Designing a nanobody against an activator of Hsp90 ATPase homolog 1-like protein

The target is an activator of Hsp90 ATPase homolog 1-like protein, or possibly one domain of it, and the binder is a 119-residue nanobody.

Target sequence: MEIPNITRHLQVPVPPDQAYTKFVYEINEWWPKAYTWSGEKLLNFRIHPAVNGLCTETGPNEFRCDWGRVIYITEGESIAFLWQIGPDRTPEPDPDKASEVFLHFFKESDQKTRIDFGHRHFARHGQKGGWYREAMNNPEGWDFILDKFIQYCSA

Starting nanobody: QVKLEESGGGLVQAGRSLRLSCAASEHLDSRYVLGWFRQAPGKERESVAVISWSTGSTSYADSVKGRFTISRDNAKKTLYLQMNSLKPEDTAVYYCAALNVRDNGKYSWGQGTQVTVSS

Predicted starting complex, target first:
């Protein structure tokens, strides 16, 4: 079954190294809390910025859950990580059942960055992969999440 | 929570067609993804077809691709599944399902409608 990738092209009003830093190192500041397991009680949401680095949520009562794993990173330029959240929004520890998210940061001008965002390999999520792709491709999916990032860069 | 009611199931000879309908209790908007699952006796429930309510984008299981068509009518709050060239292997209870993207992967399900395809 071929399930289409999601692709988006963003522009943000900061230089590329700042856009990269705000996405990767400051994700806790802009990621919507409603799009986490912990919700409003979220304690931390982070990407460890190294190959095999875990993408992790922490919350109350010692809650800790990994939502991804970095598979490729070039500091200031690009990052890719496994998306280890299944279609039912449960953790997916098996990397062979994880989809993949990637970003590339390009200079558009001195104070503007173009970002190519993608999410691929939805078929790895199994029978609900098509449903998952349509959910994430929805205005309330990646568009909502990425709009929060754009707002954060614009503040 | 949206309520879903399927209709149009029945007994049909192989090679023939059926059209399933699924009526929604309330007006659906861009937050919804709808579709059909089916469950044959002794098997796990499987996805058949899915449509984004806002964009009309669709996806199909390999076993039904080219034979089944999912569609929707916003004004009637109704989802359809046109099933052509039916095979005995299509025999199952067919469930309409709705996913509100904001509901953390929680599906709303209809009661199911039986489709039986005879040889």
């Amino acid at each position: 079954m071929e399930i289409p990738n999601i692709t988006r092209h963003l522009q943000v009003p900061v230089p590329p190294d700042q856009a990269y830093t705000k996405f990767v190192y400051e994700i806790n500041e802009w990621w919507p809390k409603a799009y986490t397991w912990s919700g409003e009680k979220l304690l931390n949401f982070r990407i460890h910025p190294a190959v095999n680095g875990l993408c992790t949520e922490t919350g109350p009562n010692e809650f800790r859950c990994d939502w991804g794993r970095v598979i490729y990173i070039t500091e200031g330029e690009s990052i890719a990580f496994l998306w280890q959240i299944g279609p039912d929004r449960t953790p997916e520890p098996d990397p062979d059942k994880a989809s993949e998210v990637f970003l590339h940061f390009f200079k558009e001008s001195d104070q503007k960055t173009r970002i190519d965002f993608g999410h691929r390999h939805f078929a790895r999520h199994g029978q609900k992969g098509g449903w998952y792709r349509e959910a994430m491709n929805n205005p309330e999916g990646w568009d909502f999440i990425l709009d929060k990032f754009i707002q954060y860069c614009s503040a | 929570q949206v309520k879903l009611e399927e209709s149009g199931g029945g007994l049909v000879q192989a090679g023939r067609s059926l059209r399933l309908s699924c009526a929604a209790s309330e007006h659906l908007d861009s937050r919804y993804v709808l579709g059909w699952f089916r469950q044959a006796p002794g098997k796990e429930r499987e996805s058949v077809a899915v449509i984004s309510w806002s964009t009309g984008s669709t996806s199909y299981a390999d076993s039904v691709k080219g034979r089944f068509t999912i569609s929707r009518d916003n004004a009637k709050k109704t989802l359809y599944l046109q099933m052509n060239s039916l095979k005995p292997e299509d025999t199952a209870v067919y469930y309409c399902a709705a996913l509100n993207v904001r509901d953390n992967g929680k599906y709303s399900w209809g009661q199911g409608t039986q489709v039986t395809v005879s040889s």

The site combines a helix carrying target Lys128, Trp131 and Glu134 with loops around target residues 34–37, 85–89 and 138–141. Numbering runs sequentially along each chain, without an antibody scheme. All structures, and all verdicts on whether a mutation strengthens, weakens or preserves binding, are computed rather than measured. Each step starts from the best design so far, called the parent.

Step 1. With Val33→Gln/Ala97→Ile/Asn104→Tyr, predicted binding deteriorates sharply relative to the parent. Binder Val33 and Ala97 originally rest against target Trp131, and binder Asn104 against target Arg89. Added polarity and bulk may disturb the fit around the tryptophan, but the variant cannot be placed reliably, so that remains a guess. The parent stays.

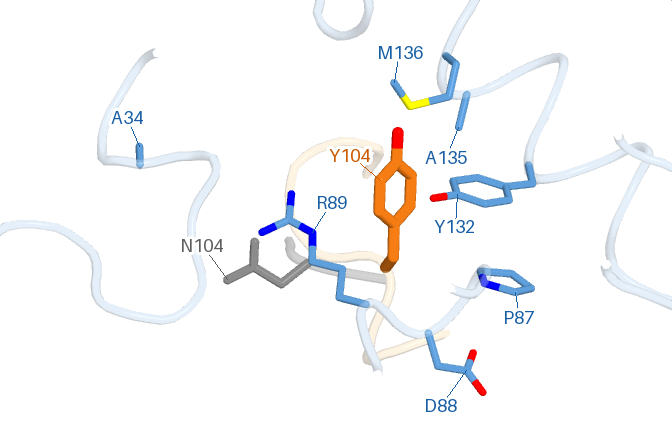
Asn104→Tyr near target Asp88 and Arg89, with the old side chain gray, the new one orange and target residues blue. Each close-up shows one of several predicted models, with close polar atoms joined by dashes; a bond that most other predictions lack is treated as absent in the text.

Step 2. The modelled interaction between the target and the Leu34→Met/Val101→Ile/Gly105→Val variant suffers. Binder Met34 still only grazes target Trp131, Ile101 keeps the valine's partners, and Val105 makes fuller contact with target Asp88 and Arg89. These contacts do not explain the decline, and the mutations are dropped.

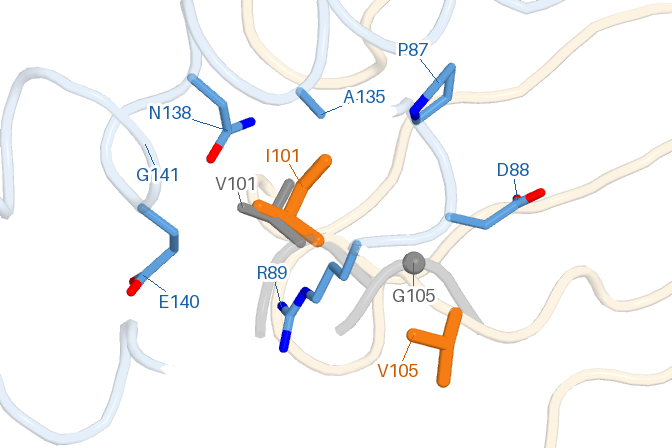
Val101→Ile/Gly105→Val with target Asp88, Arg89, Ala135, Asn138 and Glu140.

Step 3. Should Ser54→Glu/Arg102→Gly/Tyr107→Trp be made, recognition of the target is expected to deteriorate greatly. No dependable complex emerges, and the parent is kept. Glycine cannot form binder Arg102's salt bridge to target Glu140, and tryptophan may be too large where binder Tyr107 meets target Lys128 and Trp131.

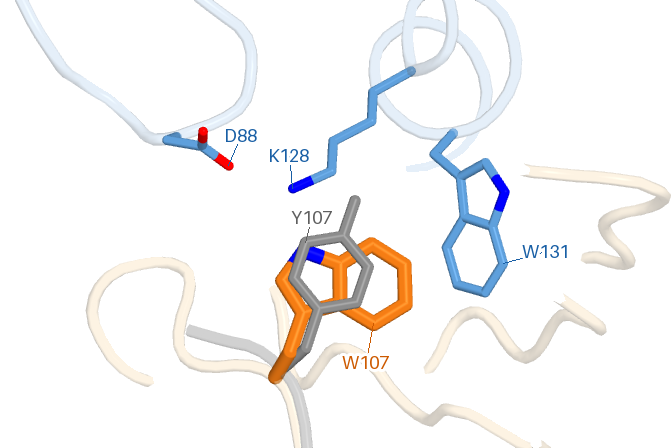
Tyr107→Trp beside target Asp88, Lys128 and Trp131, with the variant laid onto the parent's pose.

Step 4. For Ser30→Tyr/Leu34→Ile/Leu99→Asn, predicted binding persists about unchanged. Binder Tyr30 keeps the backbone hydrogen bond to target Asn138 and adds packing and a hydrogen bond with target Glu140. Meanwhile binder Asn99 gives up the leucine's contact with target Trp131. Gain and loss may cancel, and the parent stays.

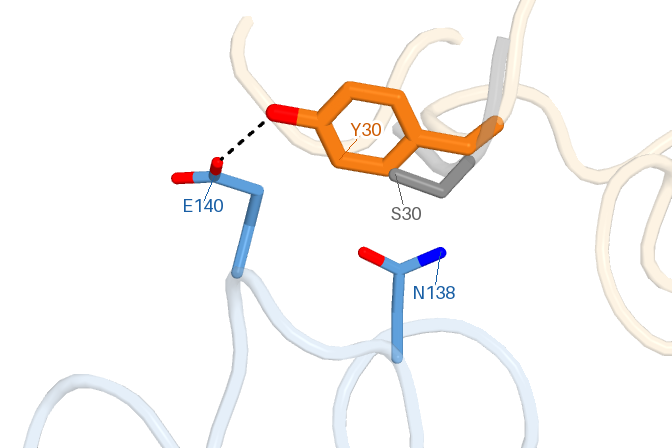
Ser30→Tyr next to target Asn138 and Glu140.

Step 5. The computed interaction with the Arg31→Ser/Val50→Tyr/Asn104→Asp variant benefits greatly. Binder Tyr50 covers target Gly130, Trp131 and Glu134 as valine did, but a broad ring plausibly fits better over the space a glycine leaves. Binder Asp104 adds a salt bridge to target Arg89, while Ser31 stays peripheral. The gain comes despite binder Ser57 losing its hydrogen bond to target Glu134, though no single mutation can take the credit. This becomes the parent.

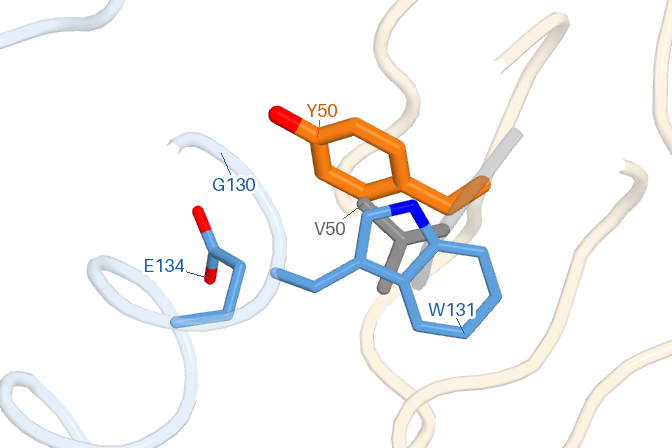
Val50→Tyr against target Gly130, Trp131 and Glu134.

Step 6. Make Tyr50→Val/Asp104→Asn/Tyr107→Phe, and predicted recognition falls steeply. Binder Val50 reaches target Gly130 and Trp131 but not Glu134, and the salt bridge to target Arg89 disappears. Binder Phe107 retains the tyrosine's partners, so the two reversions are the likelier cause. Nothing is carried forward.

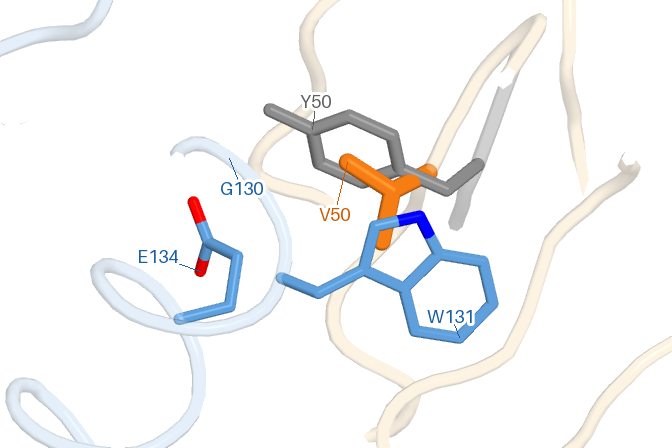
Tyr50→Val with target Gly130, Trp131 and Glu134.

Step 7. With Gly35→Ala/Arg102→Glu/Tyr107→Ile, computed binding is far weaker than the parent's. The model finds no convincing placement. Binder Glu102 would face target Glu140 with a like charge, and Ile107 removes an aromatic ring from beside target Trp131. Either could hurt, and the parent stands.

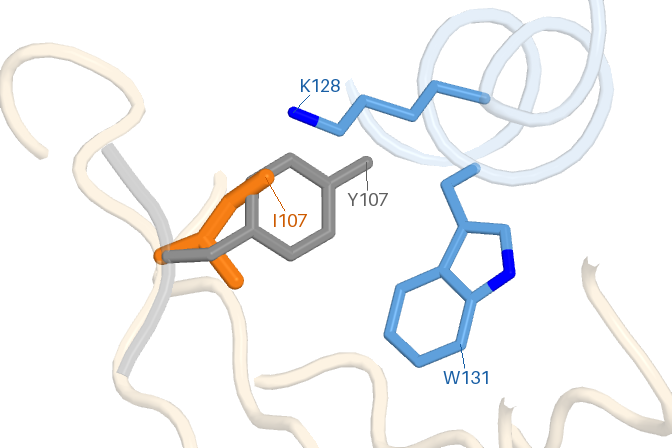
Tyr107→Ile near target Lys128 and Trp131, with the variant superimposed on the parent's pose.

Step 8. The predicted interaction with the Leu34→Ile/Gly35→Leu/Arg102→Tyr variant suffers. The nanobody docks differently: its Leu35 meets target Tyr72, and its Tyr102 hydrogen-bonds to target Asp116, replacing the salt bridge to Glu140. This suggests that the original arrangement tolerates the set poorly, and it is discarded.

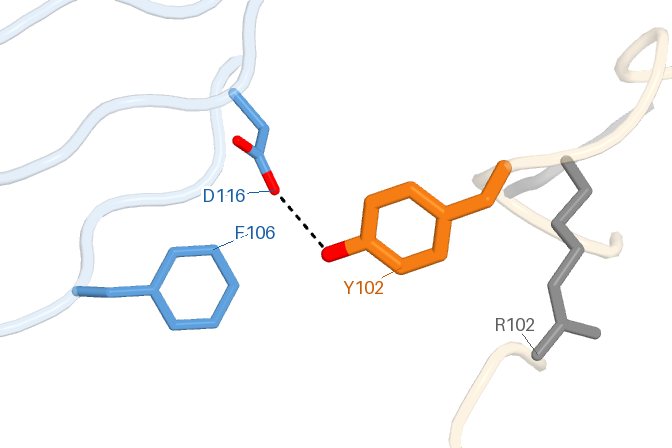
Arg102→Tyr near target Phe106 and Asp116, with the old binder laid onto the new pose.

Step 9. Should Tyr50→Val/Gly105→Phe/Tyr107→Phe be made, recognition is predicted to deteriorate severely. Binder Phe105 gains contact with target Pro87, Trp131, Tyr132 and Ala135, while binder Val50 again loses target Glu134. The extra packing does not rescue the pair of mutations shared with step 6, and losing the ring at 50 remains a plausible cause. The parent stays.

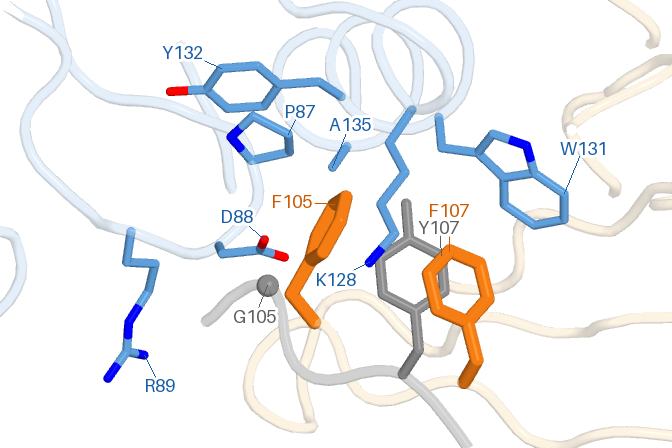
Gly105→Phe/Tyr107→Phe among target Pro87, Lys128, Trp131, Tyr132 and Ala135.

Step 10. For Arg102→Thr/Asp104→Phe/Tyr107→Glu, modelled binding drops far below the parent's. The set removes the binder charges that pair with target Glu140 and Arg89, along with the ring beside target Trp131. Without a trustworthy structure these losses cannot be weighed, and none of the mutations is kept.

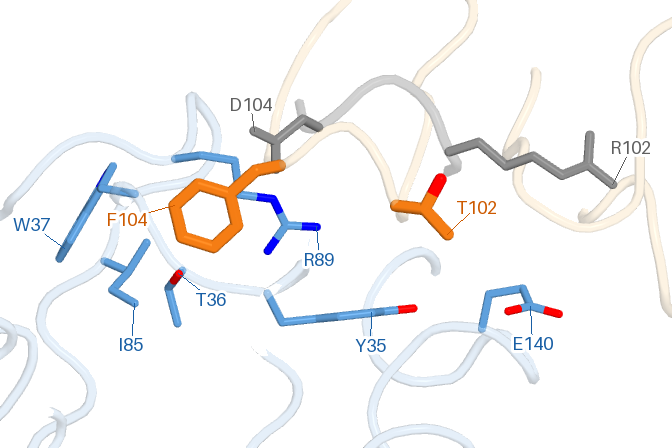
Arg102→Thr/Asp104→Phe with target Tyr35, Trp37, Arg89 and Glu140.

Step 11. The computed interaction with the Gly35→His/Ser52→Asp/Arg102→Gly variant suffers badly. Its placement is uncertain. Judging from the parent, which is retained, binder His35 could crowd target Trp131, binder Asp52 could repel target Glu134, and the salt bridge to target Glu140 would go.

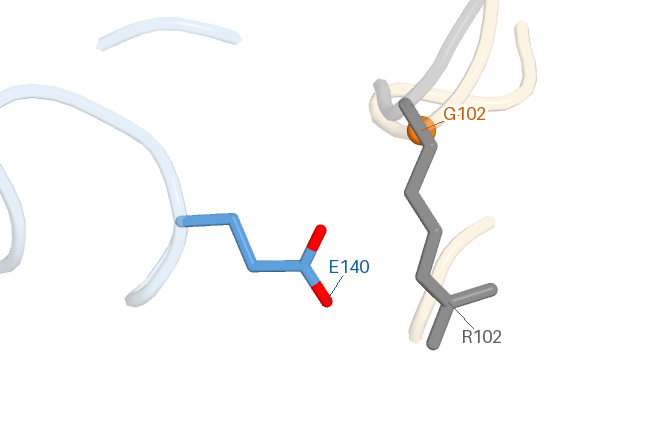
Arg102→Gly opposite target Glu140, with the variant laid onto the parent's pose.

Step 12. Introduce Ser30→Asn/Gly35→Met/Tyr107→Val, and recognition is expected to weaken greatly. No reliable binding mode is found. Binder position 35 gains bulk near target Trp131 while position 107 loses its ring there, so the fit may suffer in two places. The parent carries on.

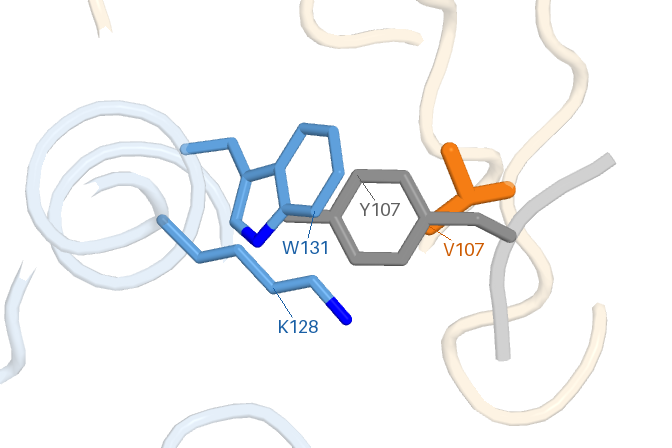
Tyr107→Val beside target Lys128 and Trp131.

Step 13. With Ser52→Asn/Leu99→Phe/Tyr107→Gly, predicted binding deteriorates sharply. Binder Leu99 and Tyr107 both lean on target Trp131 in the parent. Enlarging one and deleting the other's side chain probably spoils that enclosure, although the variant's structure is too uncertain to tell. The set is dropped.

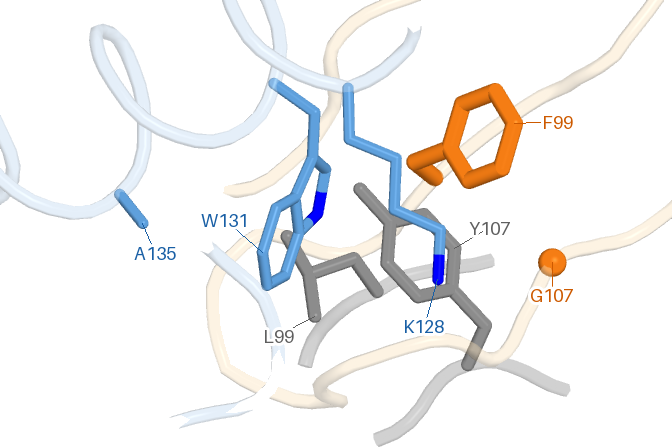
Leu99→Phe/Tyr107→Gly around target Lys128, Trp131 and Ala135.

Step 14. The modelled interaction with the Asn100→Gly/Gly105→Gln/Tyr107→Phe variant benefits. Binder position 100, previously without a steady partner, now hydrogen-bonds through its backbone to target Arg89, which binder Gln105 only brushes. Binder Phe107 keeps target Lys128 and Trp131 and adds packing and a backbone-to-backbone hydrogen bond with target Pro87. Glycine's flexibility may let CDR3 resettle. CDR1 contacts shift too, with binder Ser30 trading target Asn138 for Glu140. This becomes the parent.

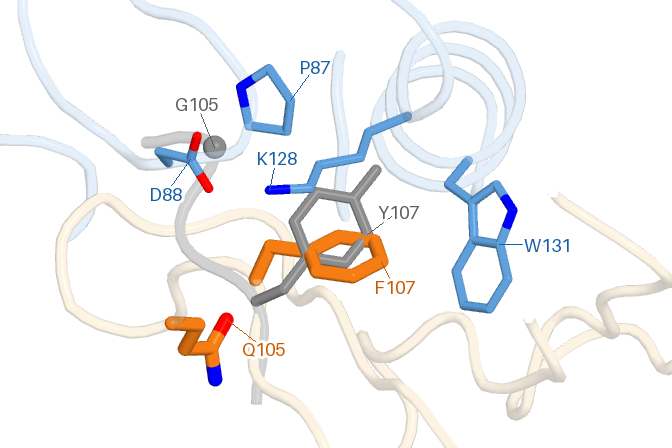
Gly105→Gln/Tyr107→Phe near target Pro87, Asp88, Lys128 and Trp131, with the old binder laid onto the new pose.

Step 15. Should Ser31→Asn/Leu99→Glu/Gly100→Pro be made, predicted recognition declines steeply. Binder Glu99 gains a salt bridge to target Arg89, but sits in the leucine's largely nonpolar niche among target Pro87, Trp131 and Tyr132, where burying a charge is probably costly. Binder Pro100 keeps the backbone hydrogen bond yet may constrain the loop, and Asn31 loses touch with target Glu140. The parent stays.

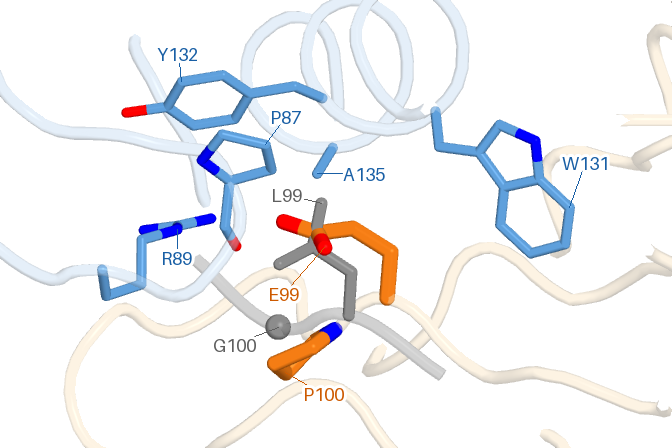
Leu99→Glu/Gly100→Pro with target Pro87, Arg89, Trp131 and Tyr132.

Step 16. For Ser57→Arg/Ala97→Gly/Asp103→Gln, computed binding improves on the parent's. Binder Asp103 lies against target Thr36 and Trp37, close to the like charge of target Glu57. Neutral glutamine plausibly relieves that repulsion, while also reaching target Ile85 and hydrogen-bonding to the backbone of target Tyr35 instead of Trp37. Binder Arg57 swaps a hydrogen bond with target Glu134 for packing, and Gly97 only skims target Trp131. All three are kept, their individual effects unresolved.

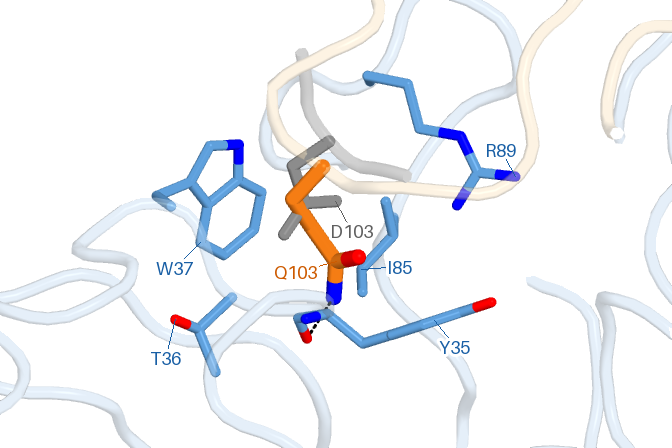
Asp103→Gln among target Tyr35, Thr36, Trp37, Ile85 and Arg89.

The best design overall comes from step 16. It combines the mutations of steps 5, 14 and 16 and is predicted to bind far better than the start, with a confidently modelled interface.

Final nanobody: QVKLEESGGGLVQAGRSLRLSCAASEHLDSSYVLGWFRQAPGKERESVAYISWSTGRTSYADSVKGRFTISRDNAKKTLYLQMNSLKPEDTAVYYCGALGVRQDQKFSWGQGTQVTVSS

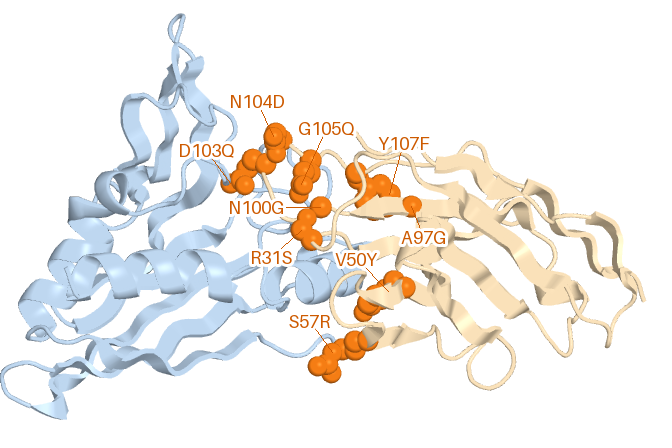
The whole final complex, with the target pale blue, the binder pale orange and side chains that differ from the start as orange spheres.

The predictions favor a hydrophobic enclosure for target Trp131, built from binder Val33, Phe37, Tyr50, Leu99 and Phe107, with a hydrogen bond from framework Ser47. The preferred designs have aromatic rings at 50 and 107 and a nonpolar side chain at 99, although asparagine there is tolerated in one early combination.

Around that core, they favor small polar residues at binder positions 30, 52 and 54 to hydrogen-bond with target Asn138 and Glu140, glycine at 100 beside target Arg89, and neutral glutamine at 103. Salt bridges appear to depend on how CDR3 sits: binder Arg102 and Asp104 both remain in the final design, but neither keeps its earlier bridge, and Arg102 instead rests on target Ala34 and Tyr35.

The predictions disfavor sets that put a nonaromatic residue or tryptophan at binder position 107, return 50 to valine, enlarge Gly35, replace Arg102 or bury an acid at 99. Since every step changes three residues together, these are patterns across combinations rather than isolated effects.